# A nanobody against a bacterial lactonase family protein

The starting design was a 119-residue nanobody that lay across the strands of a bacterial lactonase family protein, or possibly one domain of it. All structures and binding effects described here were computed, and none was measured.

Target: MTISDADARPRAVLGYLPDGTTNLVFADAQGTSRAVVGVEPDGSTHALFSDRAGKIRTLVGVGADGVPSVSVLNENQGGGSPEAP

Starting nanobody: QVQLQESGGGLVQAGGSLRLSCAASGITSDNYVMAWYRQTPGKQRERIAIIFDEGYTQYVDSVKGRFTISRDDAKNTMYLQMNSLIPEDTAVYYCNLLLLSPFELRQFWGRGTQVTVSS

Structure prediction before any mutation:
């Protein structure tokens, strides 16, 4: 299922992939995937956010074993080290 | 199709070192995140280290200062340098990759490699 903007550019895609993955992907007007939520074949879940260059900046998930994880890349102006929450 | 192959596991004495490798083939995008997990029998699989394409890393407290994750993007290969090993590090170690393609996020696992640390 695809939601497109007025220029027929895909902006949201809900997909069931051949490997059994289901995810919802939001793209910006440049076609860059910016936000994702999904469920993997093993039952794990992920939410992912990228910046305008497509670089992954936030990754949150729960493994198939139920163990949560959080990774947040803070662009503290050249890679300073404030702790992410 | 993406495939992950771990290598470098084995038997080592406590206090010793090992270096694990995970080679990825079939990669269709350079936009991926790699991680090492480990699992002992009867326990939950644990993500112990993660590395992003910009070299940003995170570790769980139990391995900080002893383990170092790195990646060689020219070879699509991730490494785990494990120093000061203790018997509690005995586990199957799994390579994990999340690949962000246009309109898809996919997870891939290696088959695992056994690390055994004798006291």
């Amino acid at each position: 299922m695809t939601i497109s903007d007025a220029d027929a550019r895909p902006r949201a895609v809900l997909g069931y992939l051949p490997d059994g993955t289901t995810n919802l992907v939001f793209a910006d007007a440049q076609g860059t995937s910016r936000a994702v939520v999904g469920v993997e074949p093993d039952g794990s879940t992920h939410a992912l956010f990228s910046d305008r260059a497509g670089k992954i900046r936030t990754l949150v998930g729960v493994g198939a074993d139920g163990v949560p994880s959080v990774s947040v890349l803070n662009e503290n102006q050249g890679g300073g080290s404030p702790e992410a929450p | 199709q993406v495939q992950l192959q771990e290598s470098g596991g084995g038997l080592v004495q406590a206090g010793g070192s090992l270096r694990l490798s995970c080679a990825a083939s079939g990669i269709t995008s350079d936009n991926y995140v790699m991680a090492w997990y480990r699992q002992t029998p009867g326990k939950q699989r644990e993500r112990i280290a993660i590395i992003f394409d910009e070299g940003y890393t995170q570790y769980v407290d139990s391995v900080k200062g002893r383990f170092t994750i790195s990646r060689d993007d020219a070879k699509n290969t991730m490494y785990l340098q494990m120093n000061s090993l203790i018997p509690e590090d005995t586990a199957v170690y799994y390579c994990n990759l999340l690949l962000l393609s246009p309109f898809e996020l996919r997870q891939f696992w290696g088959r695992g490699t056994q690390v055994t640390v004798s006291s």

Numbering runs sequentially along each chain, without an antibody scheme. CDR3 made much of the interface, laying L98, L100, F103 and L105 on a largely hydrophobic face, with R106 and Q107 reaching the target's acidic residues. CDR1 and CDR2 gathered around target I56, with binder F52 extending toward target L73. A script chose the edits, all in the binder, and each round was built on the running best.

## The CDR3 tip and the edge of CDR2

Round 1 made P102S, at a proline that only grazed target S33. Predicted binding stayed put, and the start remained the running best. Serine grazed the same residue, suggesting that the loop did not depend on the proline's rigidity.

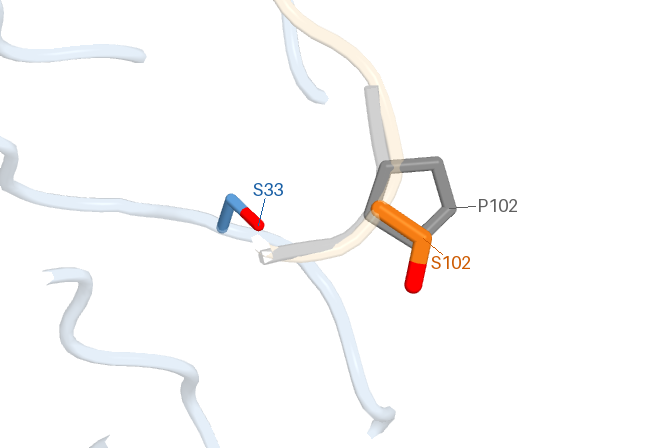
P102S beside target S33, with the old side chain gray, the new one orange and target residues blue. Here and below, any dashes link polar atoms that lie close in one sampled model; some don't hold up in repeat predictions, and the text doesn't count them.

In round 2, E104Q neutralized a glutamate that rested on target L17. The swap left an equally good predicted binder and was not kept. Glutamine rested on L17 too, so the contact probably relied on the methylene groups that both side chains share.

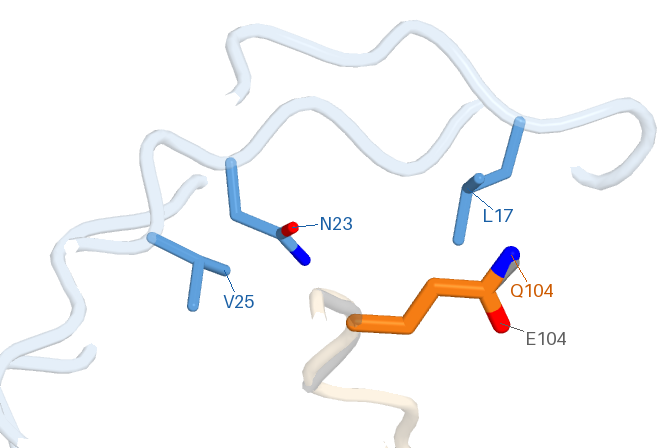
E104Q with target L17, N23 and V25.

Round 3 tried I50F, where isoleucine brushed target L59 and S71. Against the running best, predicted binding was essentially unchanged, and the edit was dropped. The ring sat more fully on both residues, but the added contact brought no evident benefit.

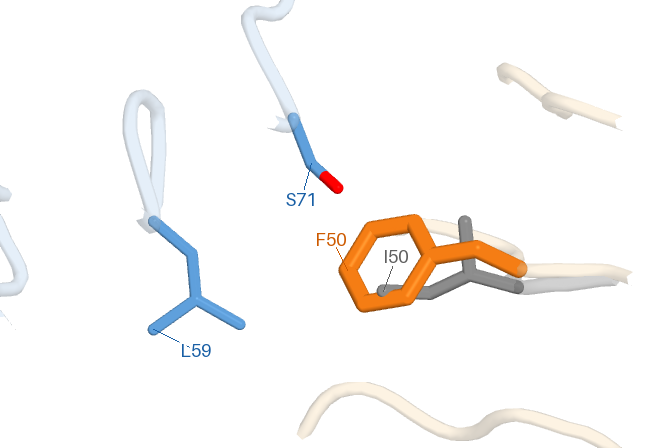
I50F with target L59 and S71.

## The CDR3 leucines and their neighbours

Round 4 introduced L100H at a leucine lying on target S33 and I56. The computed verdict was impairment, and the edit was discarded. Histidine kept S33 and reached target L48 but left I56, as did binder N31. A flat, polar ring was probably a poor match for this greasy patch.

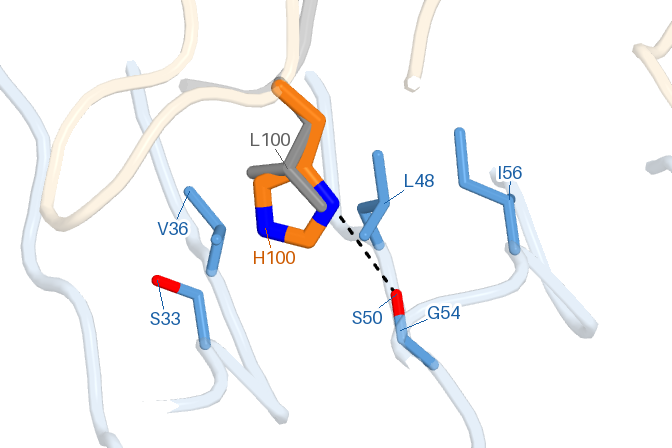
L100H with target S33, L48 and I56.

Round 5 made L98V, shortening a side chain that touched target H46 and L59. Binding-wise, the variant was predicted to be impaired and was set aside. Valine held only L59, and binder Q107 lost its hydrogen bond to target D42, though other contacts formed. The position may need a longer reach.

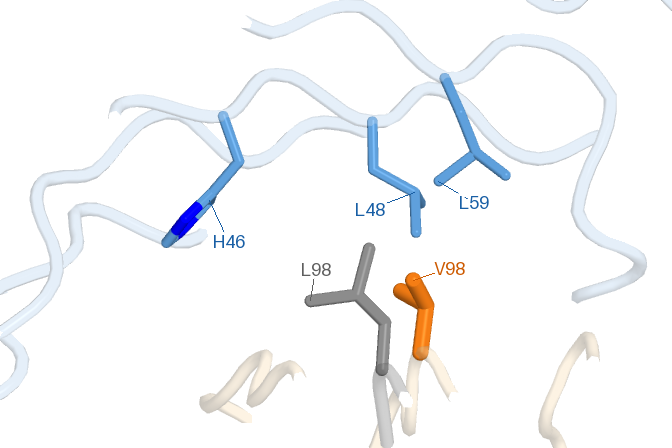
L98V with target H46, L48 and L59.

Round 6 combined V33P/Y56F/L100P. The valine had touched target I56, the tyrosine target L73, and the leucine target S33 and I56. Predicted binding went down, and none of the edits was kept. The complex could not be modelled reliably. Proline restricts the backbone and removes its amide hydrogen, so either new proline could have distorted a loop, but no single edit could be blamed.

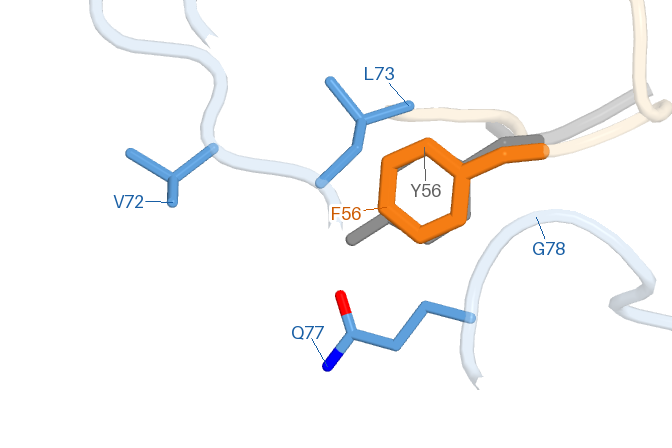
Y56F with target V72, L73, Q77 and G78.

Round 7 tried F52L/L100R/R106H. F52 had covered target I56, L59, S71 and L73, L100 had lain on target S33 and I56, and R106 had touched target L17 and paired with target D19. The swaps left a much weaker predicted binder and were rejected. No dependable placement emerged. Losing a ring, putting charge on a hydrophobic patch and giving up a salt bridge were all plausible costs.

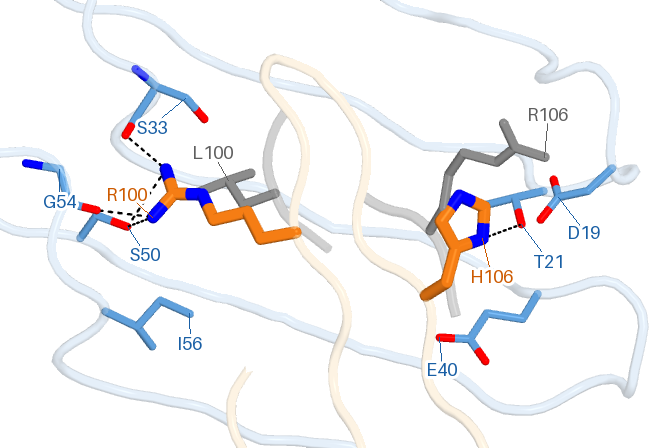
L100R and R106H with target D19, S33 and I56.

## The aromatic contacts and surrounding loops

Round 8 made Y56N/T57G/F103Y. Y56 had leaned on target L73, T57 had no lasting partner, and F103 had covered target P10, V13, V25 and A27 while its backbone bonded to target S33. The variant was predicted to be a better binder and became the running best, with all three edits carried forward.

Neither N56 nor G57 held on to the target, while Y103 kept the phenylalanine's contacts apart from V25. Binder Q58 moved its hydrogen bond from target S71 to the backbone of target V72. These changes did not clearly explain the gain or single out an edit.

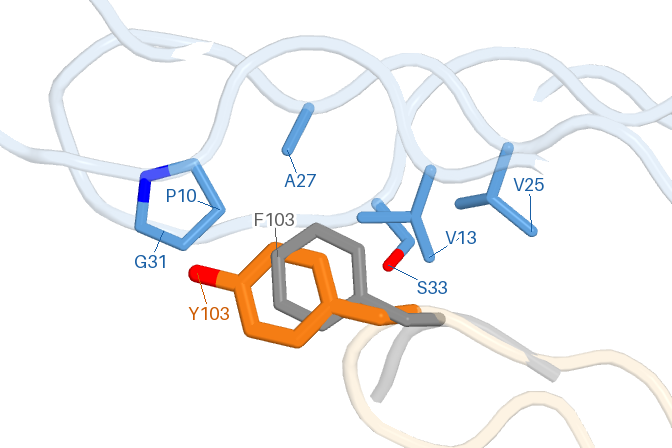
F103Y with target P10, V13, V25, A27 and S33.

Round 9 introduced Y59E/L100I/E104W. Y59 had no regular partner, L100 lay on target S33 and I56, and E104 on target L17. The computed verdict was severe impairment, and the set was dropped. E59 stayed clear of the target, W104 kept L17, and I100 traded S33 for target L48. The backbone bond to S33 passed from binder Y103 to S101 and P102, suggesting a shifted loop, though the responsible edit was not isolated.

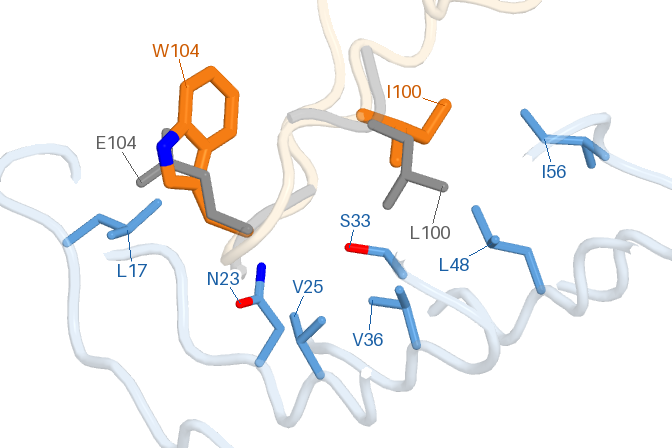
L100I and E104W with target L17, S33, L48 and I56.

In round 10, V33I enlarged a valine touching target I56. Binding-wise, the variant was predicted to be about the same and was not adopted. Isoleucine touched the same residue, so the extra methyl group apparently fitted without adding much.

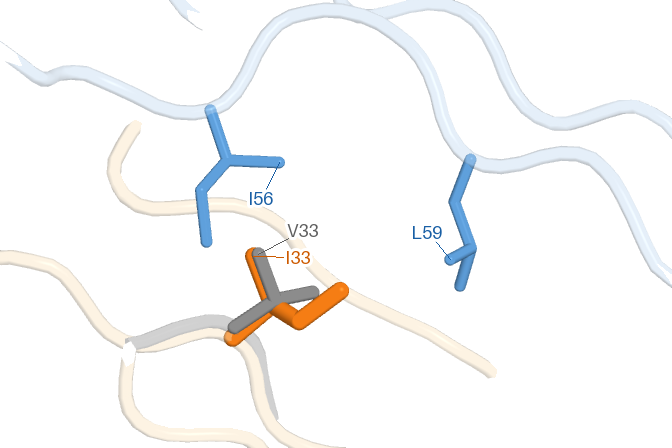
V33I with target I56 and L59.

Round 11 combined F52L/Y59F/P102Y. F52 now spanned target I56, R57, S71 and L73, Y59 had no stable contact, and P102 skimmed target S33. Predicted binding went down, so the edits were discarded. L52 retained only L73, F59 found no partner, and Y102 just brushed target G31. Binder N31 also lost its hold on target G54 and I56. Losing the broad ring at 52 was a likely cause, although it was not tested alone.

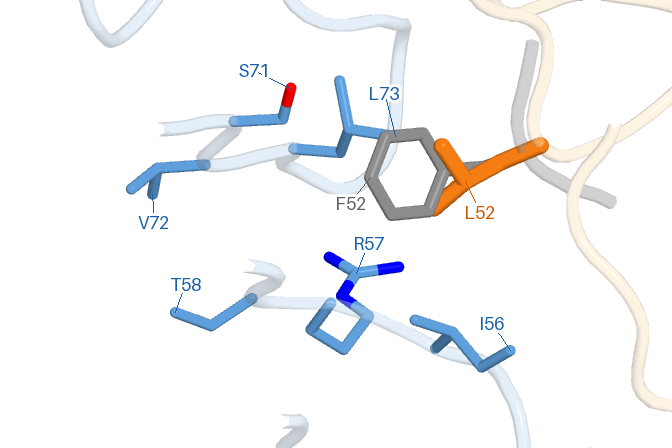
F52L with target I56, R57, S71 and L73.

Round 12 tried E54Y/L105I/R106K. E54 had formed a salt bridge with target R57. L105 had sat on target V36 and L48, its backbone bonded to target N23, and R106 had engaged target L17 and D19. The swaps left a far weaker predicted binder and were not kept. The modelled arrangement was too uncertain to read. Tyrosine could not replace the salt bridge, and the two conservative-looking edits may also have cost something.

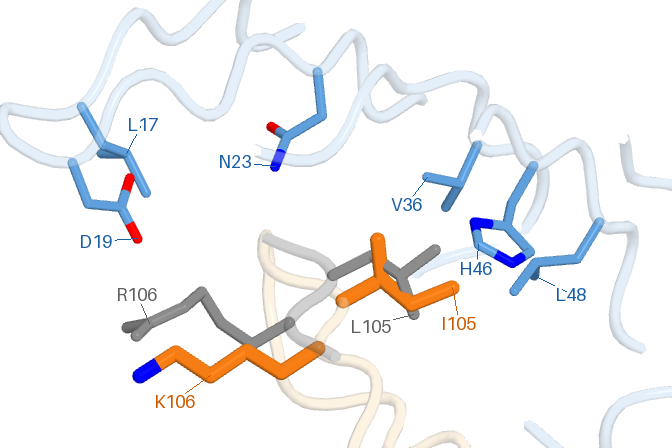
L105I and R106K with target L17, D19, V36 and L48.

## CDR3 along the target's strands

Round 13 made Q107I, at a glutamine lying against target E40. Against the running best, it was predicted to give a better binder, and it was carried forward. Isoleucine lay against E40 too, while small contacts shifted elsewhere. Its β-branched side chain may have steadied an extended backbone, but the contacts alone did not account for the gain.

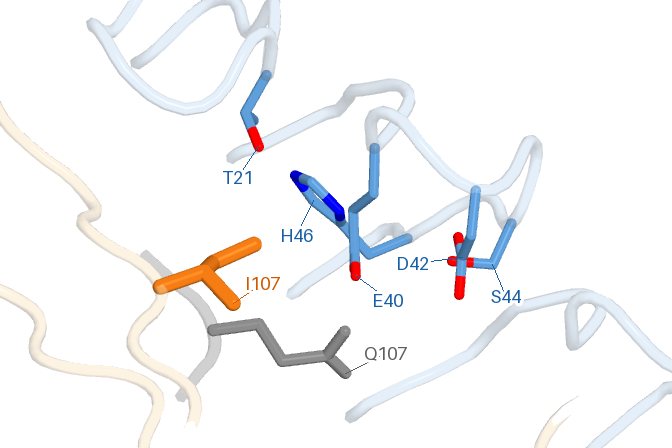
Q107I with target T21, E40, D42 and H46.

Round 14 introduced L100V, trimming the leucine on target S33 and I56. The computed verdict was a large impairment, and leucine stayed. Valine reached only I56, and binder N31 came away from target K55. A shorter chain, branched close to the backbone, probably filled the site poorly.

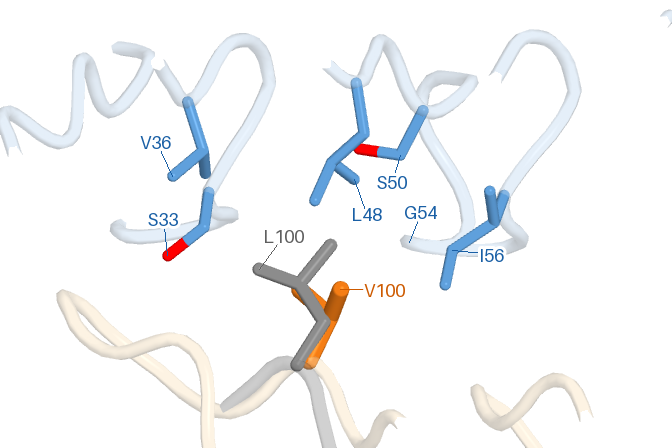
L100V with target S33, L48 and I56.

In round 15, Y103K replaced the ring covering target P10, V13, A27 and G31. Binding-wise, the variant was predicted to be badly impaired and was rejected. Lysine merely skimmed target V13, V25 and S33, and the backbone bond to S33 passed to binder P102. A thin, charged chain seemed unable to cover this broad, nonpolar surface.

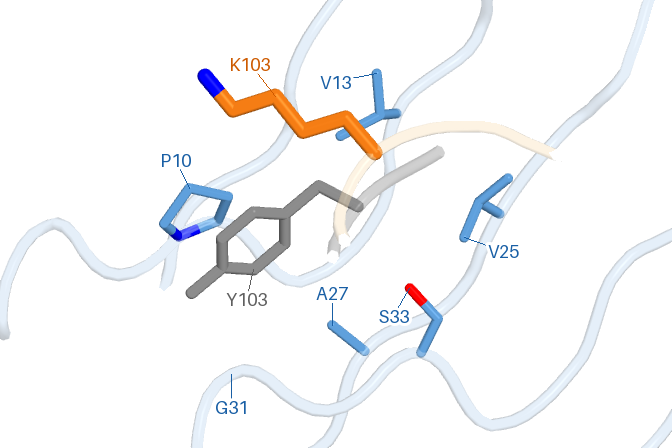
Y103K with target P10, V13, A27, G31 and S33.

Round 16 combined Y32H/G55R/L105I. Y32 had no persistent partner, G55 grazed target L73, and L105 sat on target V36 and L48 with a backbone bond to target N23. Predicted binding fell sharply, and the edits were dropped. H32 stayed unengaged, R55 reached target G80, and I105 kept its hydrophobic partners but lost the N23 bond. Branching at 105 may have disturbed the backbone, or losing glycine may have strained CDR2.

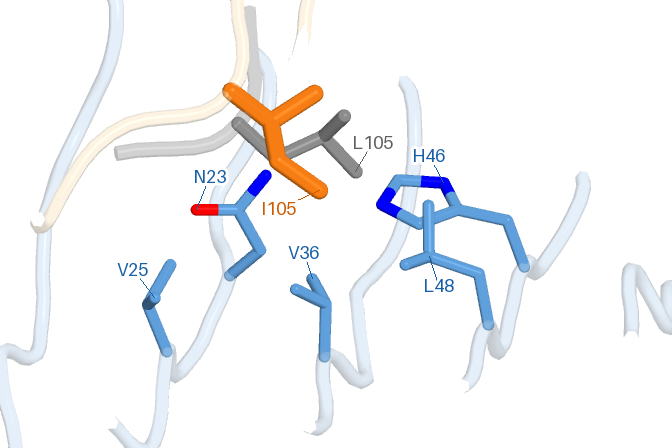
L105I with target N23, V36 and L48.

Round 17 tried Y103N, again replacing the ring on target P10, V13, A27 and G31. The swap left a weaker predicted binder, so tyrosine stayed. Asparagine preserved the backbone bond to target S33 but otherwise touched only V13. That bond apparently could not make up for the missing ring.

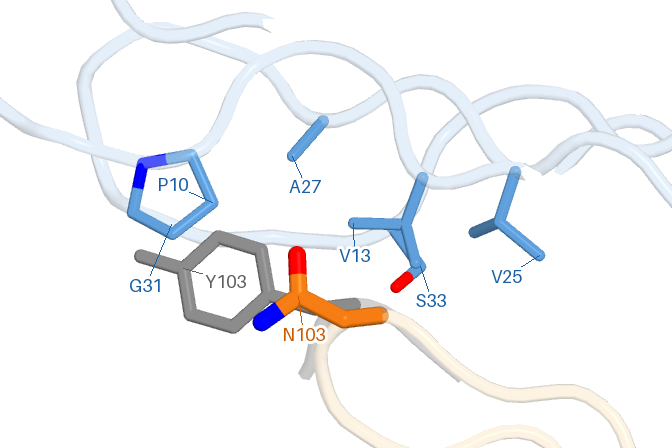
Y103N with target P10, V13, A27 and S33.

Round 18 made L98R, at a leucine that by then touched only target L59. The variant was predicted to be a better binder and became the running best. Arginine kept L59 and added a salt bridge to target E40. Its long chain probably supplied the hydrophobic contact while delivering a positive charge to the acid, consistent with the shorter valine's poor showing.

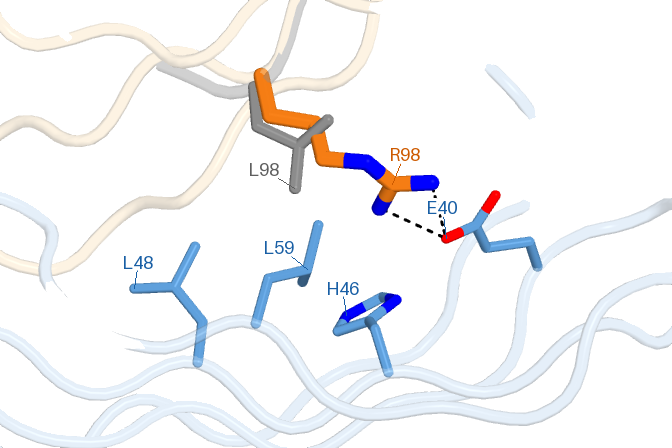
L98R with target E40, H46, L48 and L59.

Round 19 introduced L100F, where leucine now touched target S33, L48 and I56. The computed verdict was impairment, and the edit was not kept. The ring added target R34, V36 and S50, but binder R98 left target L59, and binder D30 lost a salt bridge to target K55. The extra bulk probably displaced neighbouring contacts.

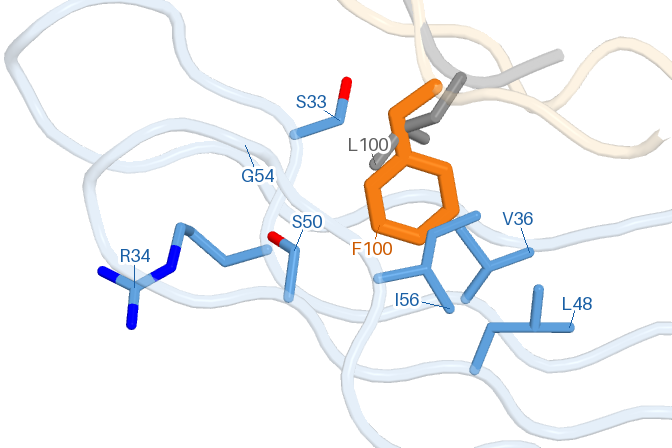
L100F with target S33, R34, V36, L48, S50 and I56.

## What the target wants from a binder

The overall best was the round 18 design, carrying Y56N/T57G/L98R/F103Y/Q107I. It was predicted to bind far better than the start, with a confidently modelled interface.

Final nanobody: QVQLQESGGGLVQAGGSLRLSCAASGITSDNYVMAWYRQTPGKQRERIAIIFDEGNGQYVDSVKGRFTISRDDAKNTMYLQMNSLIPEDTAVYYCNLRLLSPYELRIFWGRGTQVTVSS

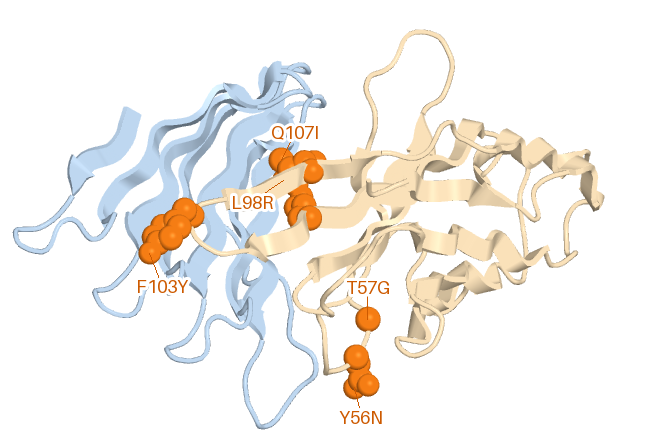
The final complex, with the target pale blue, the binder pale orange and side chains that differ from the start as orange spheres.

The predictions favor a closely fitted CDR3. Position 100 preferred leucine against target S33, L48 and I56, as smaller, larger and more polar replacements each fared worse. Position 103 needed an aromatic ring over target P10, V13 and A27. Around target E40, arginine at 98 supplied a complementary charge, and isoleucine at 107 outperformed glutamine.

With less certainty, because their replacements came in groups, the predictions favor keeping binder F52 across target I56 to L73, binder L105 on target V36 and L48, binder E54 opposite target R57, and arginine at 106. Positions 33, 50, 102 and 104 each tolerated a modest substitution without gain. The predictions argue against shortening 98, reshaping 100, removing the ring at 103, or adding bulk simply to touch more of the target.